# Substitutions in a minibinder against a Yersinia DUF5680 protein

The binder covered a surface of β-strands and adjoining loops on a DUF5680 domain-containing protein from Yersinia. This surface offered exposed hydrophobic side chains and backbone groups available for hydrogen bonding, with charged residues around the margins.

Target sequence: MKRNFDNLERFLVKAKLATYAGQGDLASIKPALIGSKQLEFSENGMSYSDIYLGMNYFSGLEVVYEHGSPLWAMSYSGGVKTNSSNEDVKRIYSFLRKALKTISTDAPFRGSPFLIENDMSYSNNYCGDVQRFNGNESIKIDNREVYSLTYSGGILL

Starting binder sequence: NFDASGMSGPEKKAMAKKIEARLAEIEKAMQALHTTNSKLAAALMRVLESEDGGDNEEIARRLRKAMAEVQRPIDALKEELAALNKAKRAL

Predicted structure:
């Protein structure tokens, strides 16, 4: 049966902002997978878990639980393209973090549709909605793509 | 083809301010265009997956046309963005 998804969308925004803002502190927990990192956030019977592996290229899974049962998930993979300098990698991921903090309830998956900072631009395009979606985000320096990530997910039954 | 040679300090500062203002306008326009494109893609996916028949083929055709109309200004703004960033670097 169709459920009201406004609460899920609001929770996702809260959870992702809390984990992005709390990276390396209260949000971090002992990961369930060897070699991974895991961030969690809980509120009012809902919990969010984000677990990922890798560094410059990474793969991960976000899950929302409602009363202990998995309700929603999003898988993702991507990263910096080609051999970039450590300084460039830092610039790219610093900008990515800023873009991800612009998440909104309209599309509670990644960052806003488009952002500019200096010579970098971020774009995020998707198809579907919170029930079933797929999309991609990228960062370009001028017109050269230096980062890309694909994601997909939806409501679990 | 932007050339900053011969510009005074105040002229460079004024041009940088104009470039930043245009970049802000482009950012807002691109946000709206990408949002519209995503909503059109979602609508198209629903139509293509529907078994309701009706006018689905005509609706899909209209949605594809609308997405193409959104893509043209996206491409144009991408070119302008690259040119503005190059000009800003030359200052």
């Amino acid at each position: 049966m169709k459920r009201n998804f406004d609460n899920l969308e609001r929770f996702l925004v809260k959870a992702k902002l809390a984990t992005y803002a709390g990276q390396g502190d209260l949000a971090s927990i002992k990961p369930a997978l060897i070699g991974s990192k895991q961030l969690e956030f809980s509120e009012n019977g809902m919990s969010y878990s984000d677990i990922y592996l890798g560094m410059n290229y990474f793969s991960g899974l976000e899950v929302v639980y409602e009363h202990g049962s998995p309700l929603w998930a999003m898988s993702y993979s991507g990263g910096v393209k080609t051999n970039s300098s450590n300084e460039d990698v830092k610039r790219i991921y610093s900008f990515l973090r800023k873009a991800l903090k612009t998440i909104s309830t309209d599309a509670p998956f990644r960052g806003s549709p488009f952002l500019i900072e200096n010579d970098m631009s971020y774009s995020n395009n998707y198809c579907g909605d919170v029930q079933r979606f797929n999309g991609n985000e990228s960062i370009k320096i001028d017109n050269r793509e230096v980062y890309s990530l694909t994601y997909s997910g939806g409501i679990l039954l | 083809n932007f050339d900053a040679s011969g510009m005074s300090g105040p002229e460079k500062k004024a041009m940088a301010k104009k470039i930043e203002a245009r970049l802000a306008e482009i950012e807002k326009a691109m946000q709206a265009l990408h949002t519209t494109n995503s909503k059109l893609a979602a609508a198209l996916m629903r139509v293509l997956e529907s078994e309701d028949g009706g006018d689905n083929e005509e609706i899909a055709r209209r949605l594809r046309k609308a997405m193409a109309e959104v893509q043209r200004p996206i491409d144009a703004l991408k070119e302008e963005l690259a040119a503005l960033n190059k000009a800003k670097r030359a200052l």

Helix 1 of the 91-residue binder made most of the contacts, lying along target residues Pro113 to Ile116 and Asn125 to Gly128. Helix 2 reached the target's Ile116 and the region around Lys140 and Asp142. All structures and outcomes described here were computed, and binding was never measured. Each variant carried one substitution and was compared with the baseline, the best design up to that point.

## The C-terminal end of helix 2

Asn85→Tyr ranked worse than the starting design. The binder's asparagine had only grazed target Asn118, Asp119 and Asp142, and the variant could not be placed reliably on the target. An aromatic ring may have been a poor match for this polar, acidic margin.

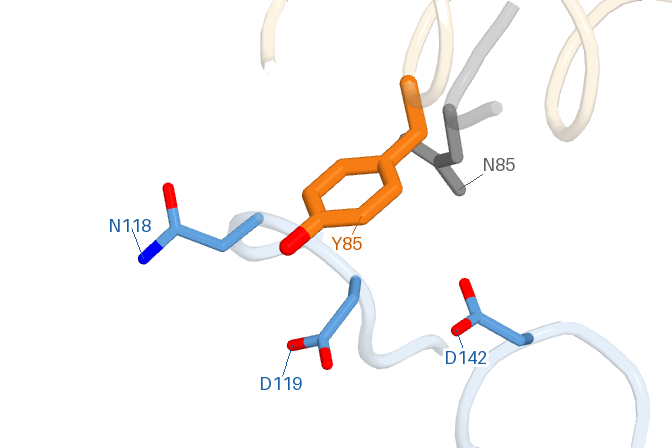
Asn85→Tyr is shown with the old side chain in gray, the new one in orange, and target Asn118, Asp119 and Asp142 in blue. Throughout, dashed lines are the polar contacts of just the one model drawn; the text follows the consensus of the predictions, so the two can differ.

Lys88→Tyr was predicted to diminish binding greatly, so the starting design remained the baseline. The lysine had made only marginal contact with target Asn118, and the variant's binding mode was uncertain. So small an original contact did not explain the size of the loss.

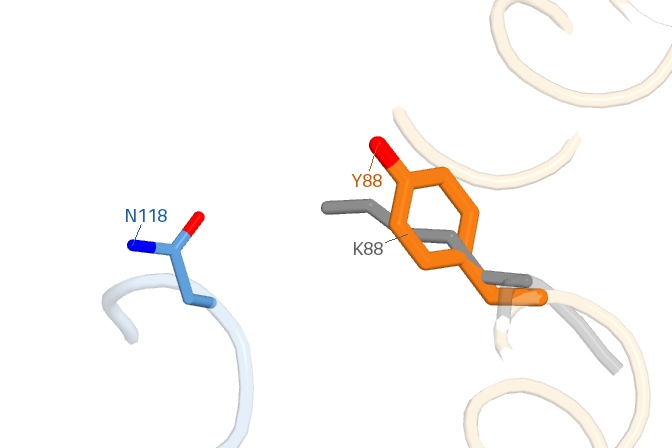
Lys88→Tyr is shown near target Asn118, with the variant laid onto the earlier design's pose.

## Helix 1 along target Pro113 to Ile116

Gln31→Tyr was predicted to stabilize the complex and was carried into the baseline. Glutamine had rested against target Phe114 and hydrogen-bonded to its backbone. Tyrosine lay against target Pro113 instead, and binder Asn37 gained a hydrogen bond to target Asn125. Aromatic rings often stack favorably on proline, which may have outweighed the lost contacts.

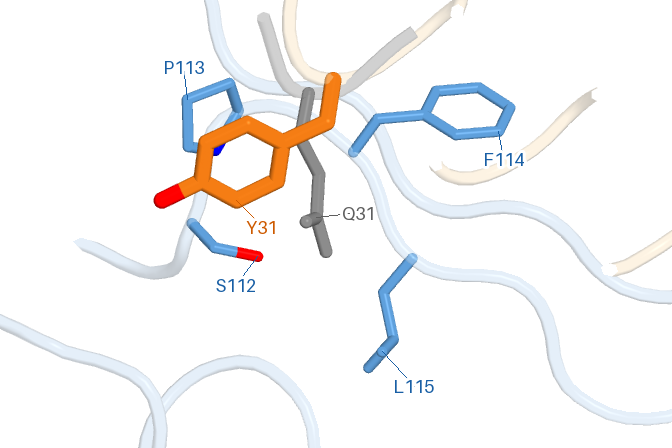
Gln31→Tyr is shown with target Ser112, Pro113, Phe114 and Leu115.

Tyr31→Leu ranked far worse than the new baseline. With the ring that had covered target Pro113 removed, no dependable arrangement of the complex emerged. Hydrophobicity alone seemed insufficient here, perhaps because branched leucine lacks the flat face of tyrosine.

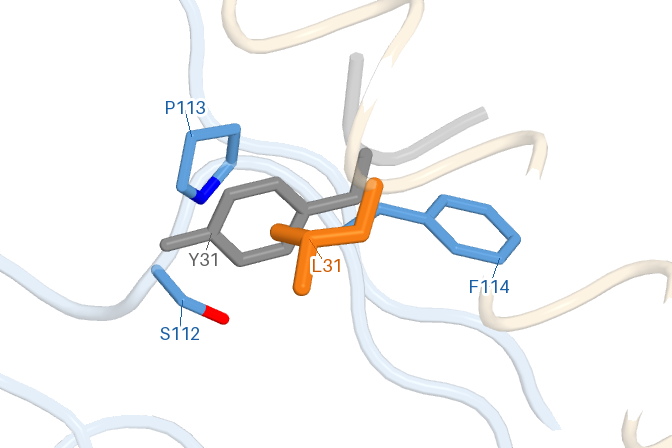
Tyr31→Leu is shown beside target Ser112, Pro113 and Phe114.

The Glu27→Arg variant was expected to be a much weaker binder. Glutamate had lain across target Leu115 and Ile116 and hydrogen-bonded to the Ile116 backbone, whereas the arginine's contacts could not be assigned with confidence. Arginine is longer and oppositely charged, and its side chain donates hydrogen bonds, so it probably could not replace glutamate as an acceptor.

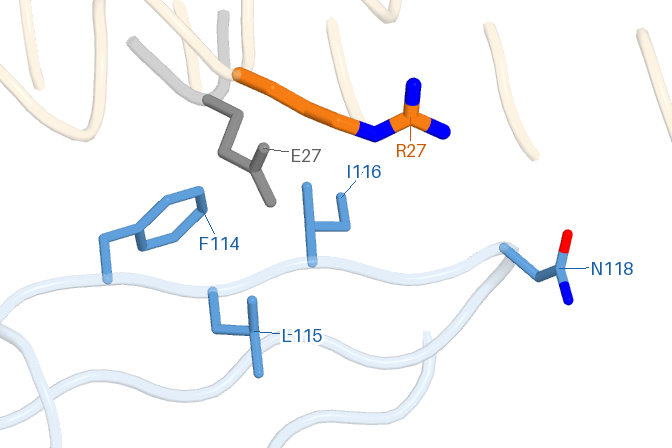
Glu27→Arg is shown with target Phe114, Leu115, Ile116 and Asn118.

His34→Lys left the ranking essentially unchanged and was not adopted. Like histidine, lysine contacted target Pro113 and Phe114 and hydrogen-bonded to Asn125, and it added a bond to target Ser123. Elsewhere, binder Asn37 lost its bond to target Asn125 and binder Leu81 left target Ile116, while binder Lys78 no longer sat close to the like charge of target Lys140. These gains and losses may have cancelled.

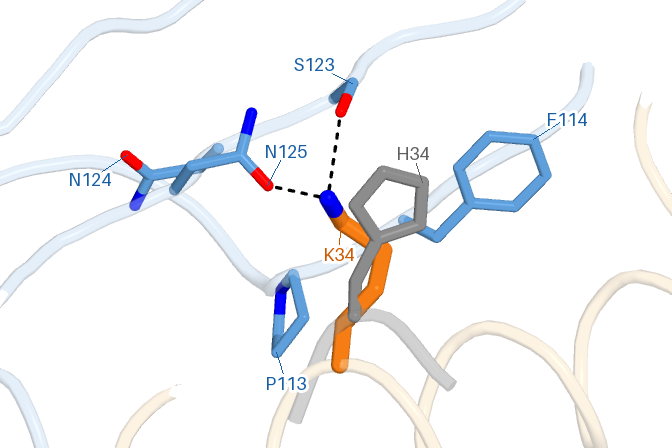
His34→Lys is shown among target Pro113, Phe114, Ser123, Asn124 and Asn125.

Glu27→Gln was inferior by the score. Glutamine kept the bond to the backbone of target Ile116 and added one to that of Phe114, but its packing shifted from Leu115 and Ile116 to Phe114 and Leu115. Binder Asn37 also lost its bond to target Asn125. Taken with the arginine variant, this suggested that a carboxylate seated against target Ile116 was worth more than an extra hydrogen bond.

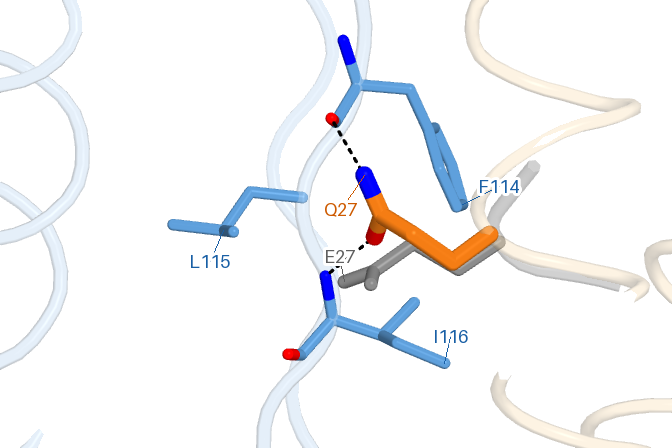
Glu27→Gln is shown alongside target Phe114, Leu115 and Ile116.

Tyr31→Thr was predicted to destabilize the complex severely. Threonine still touched target Pro113 and hydrogen-bonded to the Phe114 backbone, as the original glutamine had, but the link from binder Asn37 to target Asn125 disappeared. Tyrosine was retained, and the comparison with glutamine, leucine and threonine pointed to its broad ring as the useful feature.

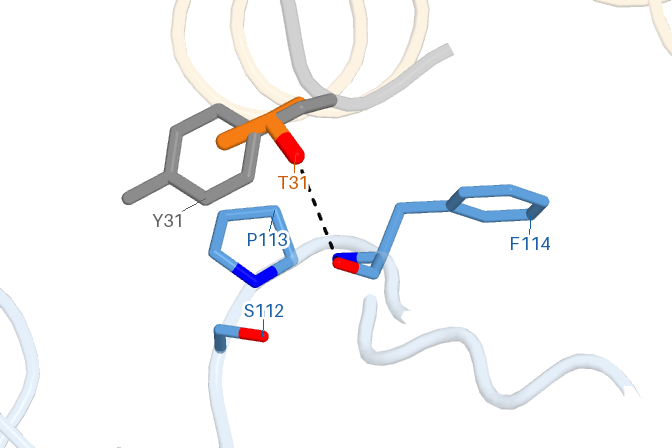
Tyr31→Thr is shown with target Ser112, Pro113 and Phe114.

## Helix 1 between target Cys127 and Pro113

Ala41→Phe ranked far worse. The alanine's methyl group had sat directly against target Cys127, and the variant had no well-defined position on the target. The helix probably passed too close to the strand to admit a phenyl ring.

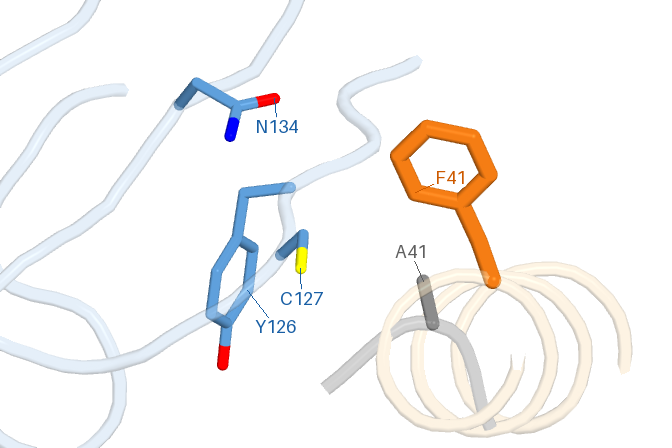
Ala41→Phe is shown near target Tyr126, Cys127 and Asn134.

At the next binder position, Ala42→Ile was predicted to diminish binding sharply. Alanine had just brushed target Cys127 and Gly128, and the isoleucine complex could not be modelled with confidence. The light contact did not necessarily mean spare room, and a bulky nonpolar group may have crowded the target backbone.

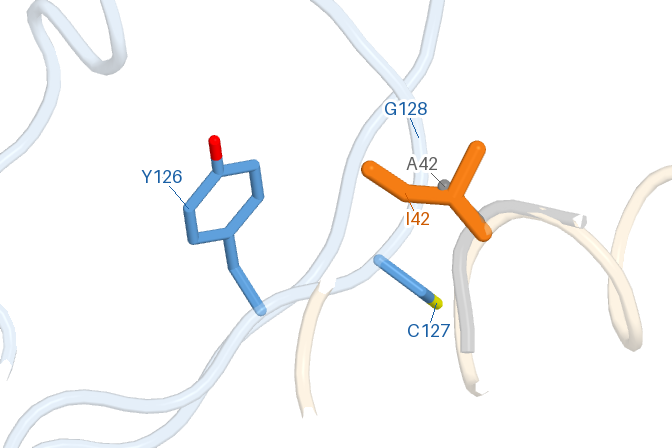
Ala42→Ile is shown with target Tyr126, Cys127 and Gly128.

With Met30→Val, the design was expected to be a weaker binder. Both side chains contacted target Phe114. Binder Lys78 gained contact with that ring and a hydrogen bond to target Ser123, while binder Asn37 lost its bond to target Asn125. Short, β-branched valine may have covered the ring less well than flexible methionine, and it is also less favorable in a helix.

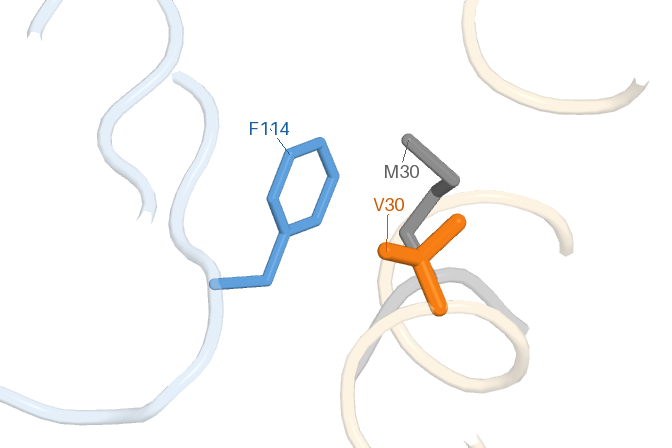
Met30→Val is shown against target Phe114.

Ala41→Leu was markedly inferior by the score. The close fit of alanine against target Cys127 gave way to an uncertain binding mode. As with phenylalanine, excess volume was the likely cause.

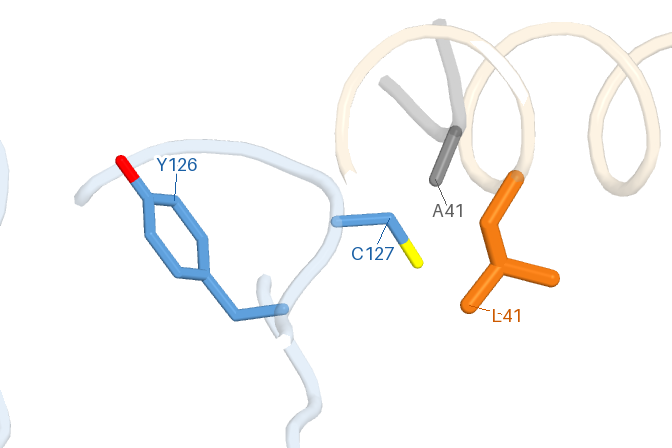
Ala41→Leu is shown beside target Tyr126 and Cys127.

Ala41→Lys was predicted to destabilize the complex substantially. Lysine preserved the contact with target Cys127, but binder Asn37 lost its bond to target Asn125 and binder Met45 parted from target Arg132. Losses one helical turn to either side suggested that even a flexible long chain disturbed the seating of the helix. Alanine stayed in the baseline.

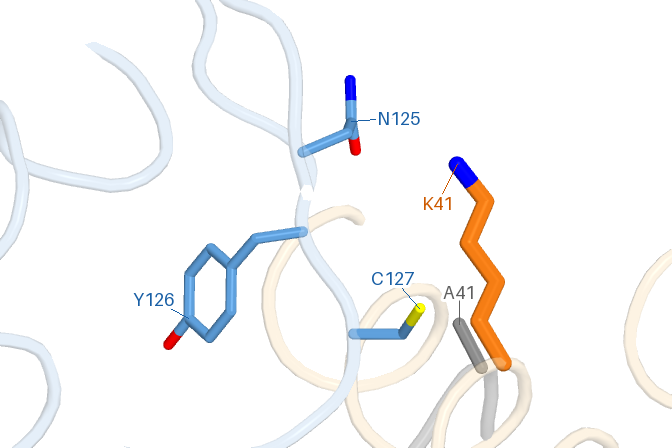
Ala41→Lys is shown with target Asn125, Tyr126 and Cys127.

Thr35→Val ranked worse. Threonine had scarcely reached target Pro113, whereas valine, with a methyl in place of the hydroxyl, settled against it. The contacts did not account for the decline, and threonine was kept.

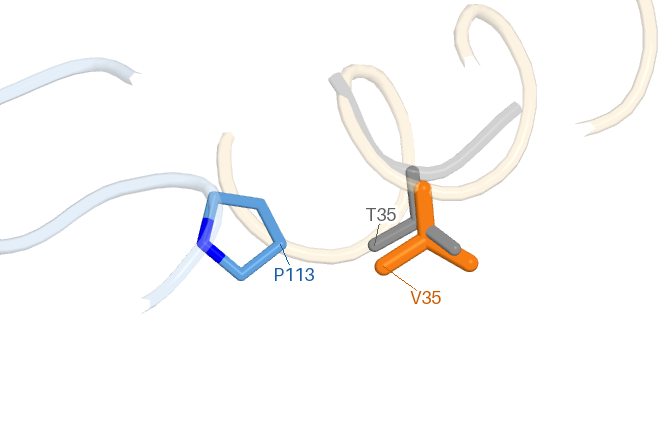
Thr35→Val is shown next to target Pro113.

## Polar and charged groups facing both helices

Lys78→Ser, on helix 2, was predicted to boost binding greatly, and this variant became the baseline. The binder's lysine had held its positive charge near target Lys140. Serine made only faint contact with target Lys140 and Asn143, and binder His34 gained contact with target Ser123. Relief of charge repulsion was the most plausible explanation, since serine itself added little interface.

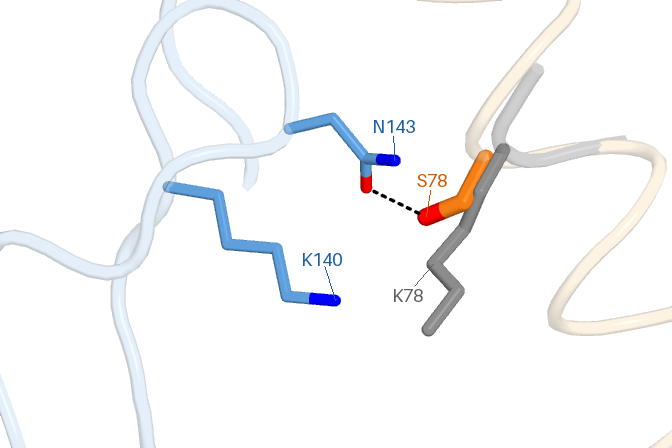
Lys78→Ser is shown with target Lys140 and Asn143.

His34→Arg was inferior to that baseline by the score. Arginine retained the contacts with target Pro113, Phe114 and Ser123 and the hydrogen bond to Asn125, but it no longer nestled against Asn125, and binder Asn37 lost its bond to that residue. Because lysine had been tolerated in an earlier baseline despite losing the same bond, the bulky guanidinium group was a likelier cause than positive charge alone.

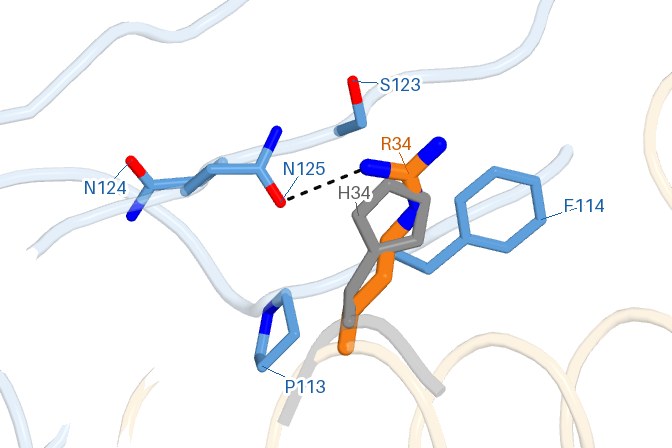
His34→Arg is shown among target Pro113, Phe114, Ser123, Asn124 and Asn125.

Ala42→Thr was superior by the score and was kept. Where alanine had only skimmed target Cys127 and Gly128, threonine fitted against Gly128 and hydrogen-bonded to its backbone. Binder Met45 also gained contact with that glycine. Threonine and isoleucine are both β-branched, so their opposite outcomes suggested that this exposed backbone favored a small side chain with a hydroxyl.

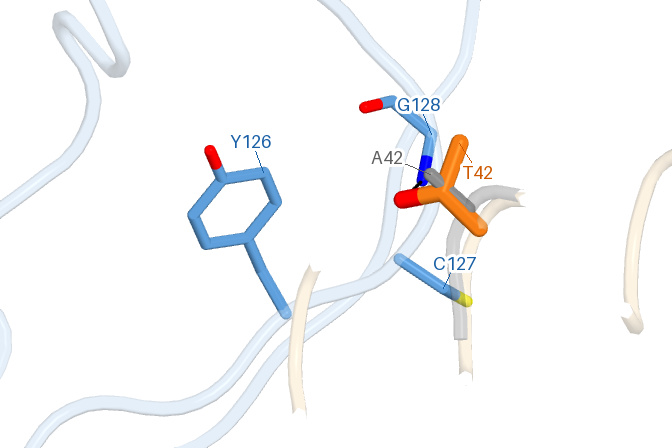
Ala42→Thr is shown with target Tyr126, Cys127 and Gly128.

## The interface as a whole

The best design combined Gln31→Tyr, Ala42→Thr and Lys78→Ser. It ranked far better than the starting design, and its interface was predicted with confidence.

Final binder sequence: NFDASGMSGPEKKAMAKKIEARLAEIEKAMYALHTTNSKLATALMRVLESEDGGDNEEIARRLRKAMAEVQRPIDALSEELAALNKAKRAL

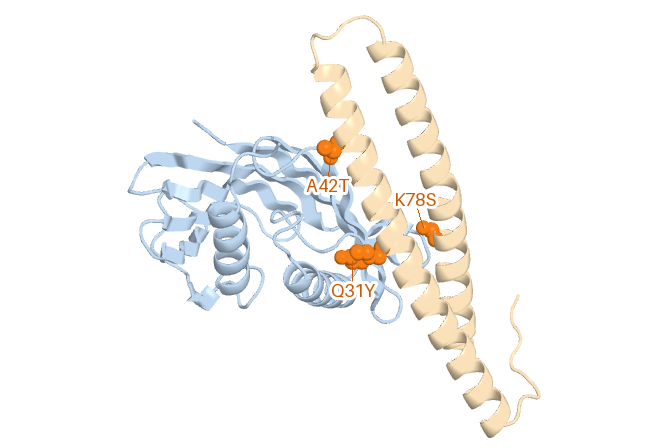
The final complex is shown with the target in pale blue, the binder in pale orange, and the side chains that differ from the start as orange spheres.

The predictions favored a binder whose first helix combined close packing with hydrogen bonds to the target backbone. At one end, this meant glutamate at binder position 27 for the backbone of target Ile116, methionine at 30 over target Phe114, and tyrosine at 31 against target Pro113. In the middle, histidine or lysine at 34 could bond to target Asn125. Further along, the preference was for alanine at 41 opposite target Cys127 and threonine at 42 for the backbone of target Gly128. On helix 2, a small neutral residue at 78 suited the neighborhood of target Lys140.

Other contacts supported the final model but were not varied. Binder Asn37 and Ser38 hydrogen-bonded to target Asn125 and the Tyr126 backbone, respectively, and binder Met45, Leu81 and Ala82 supplied packing. Salt bridges joined binder Arg46 to target Asp129 and binder Arg89 to target Asp142.

In the binder, the predictions disfavored large side chains at 41, isoleucine at 42, lysine at 78 and arginine at 34. They also weighed against giving up the carboxylate at 27 or the ring at 31, and against valine at 30 or 35 and tyrosine at 85 or 88.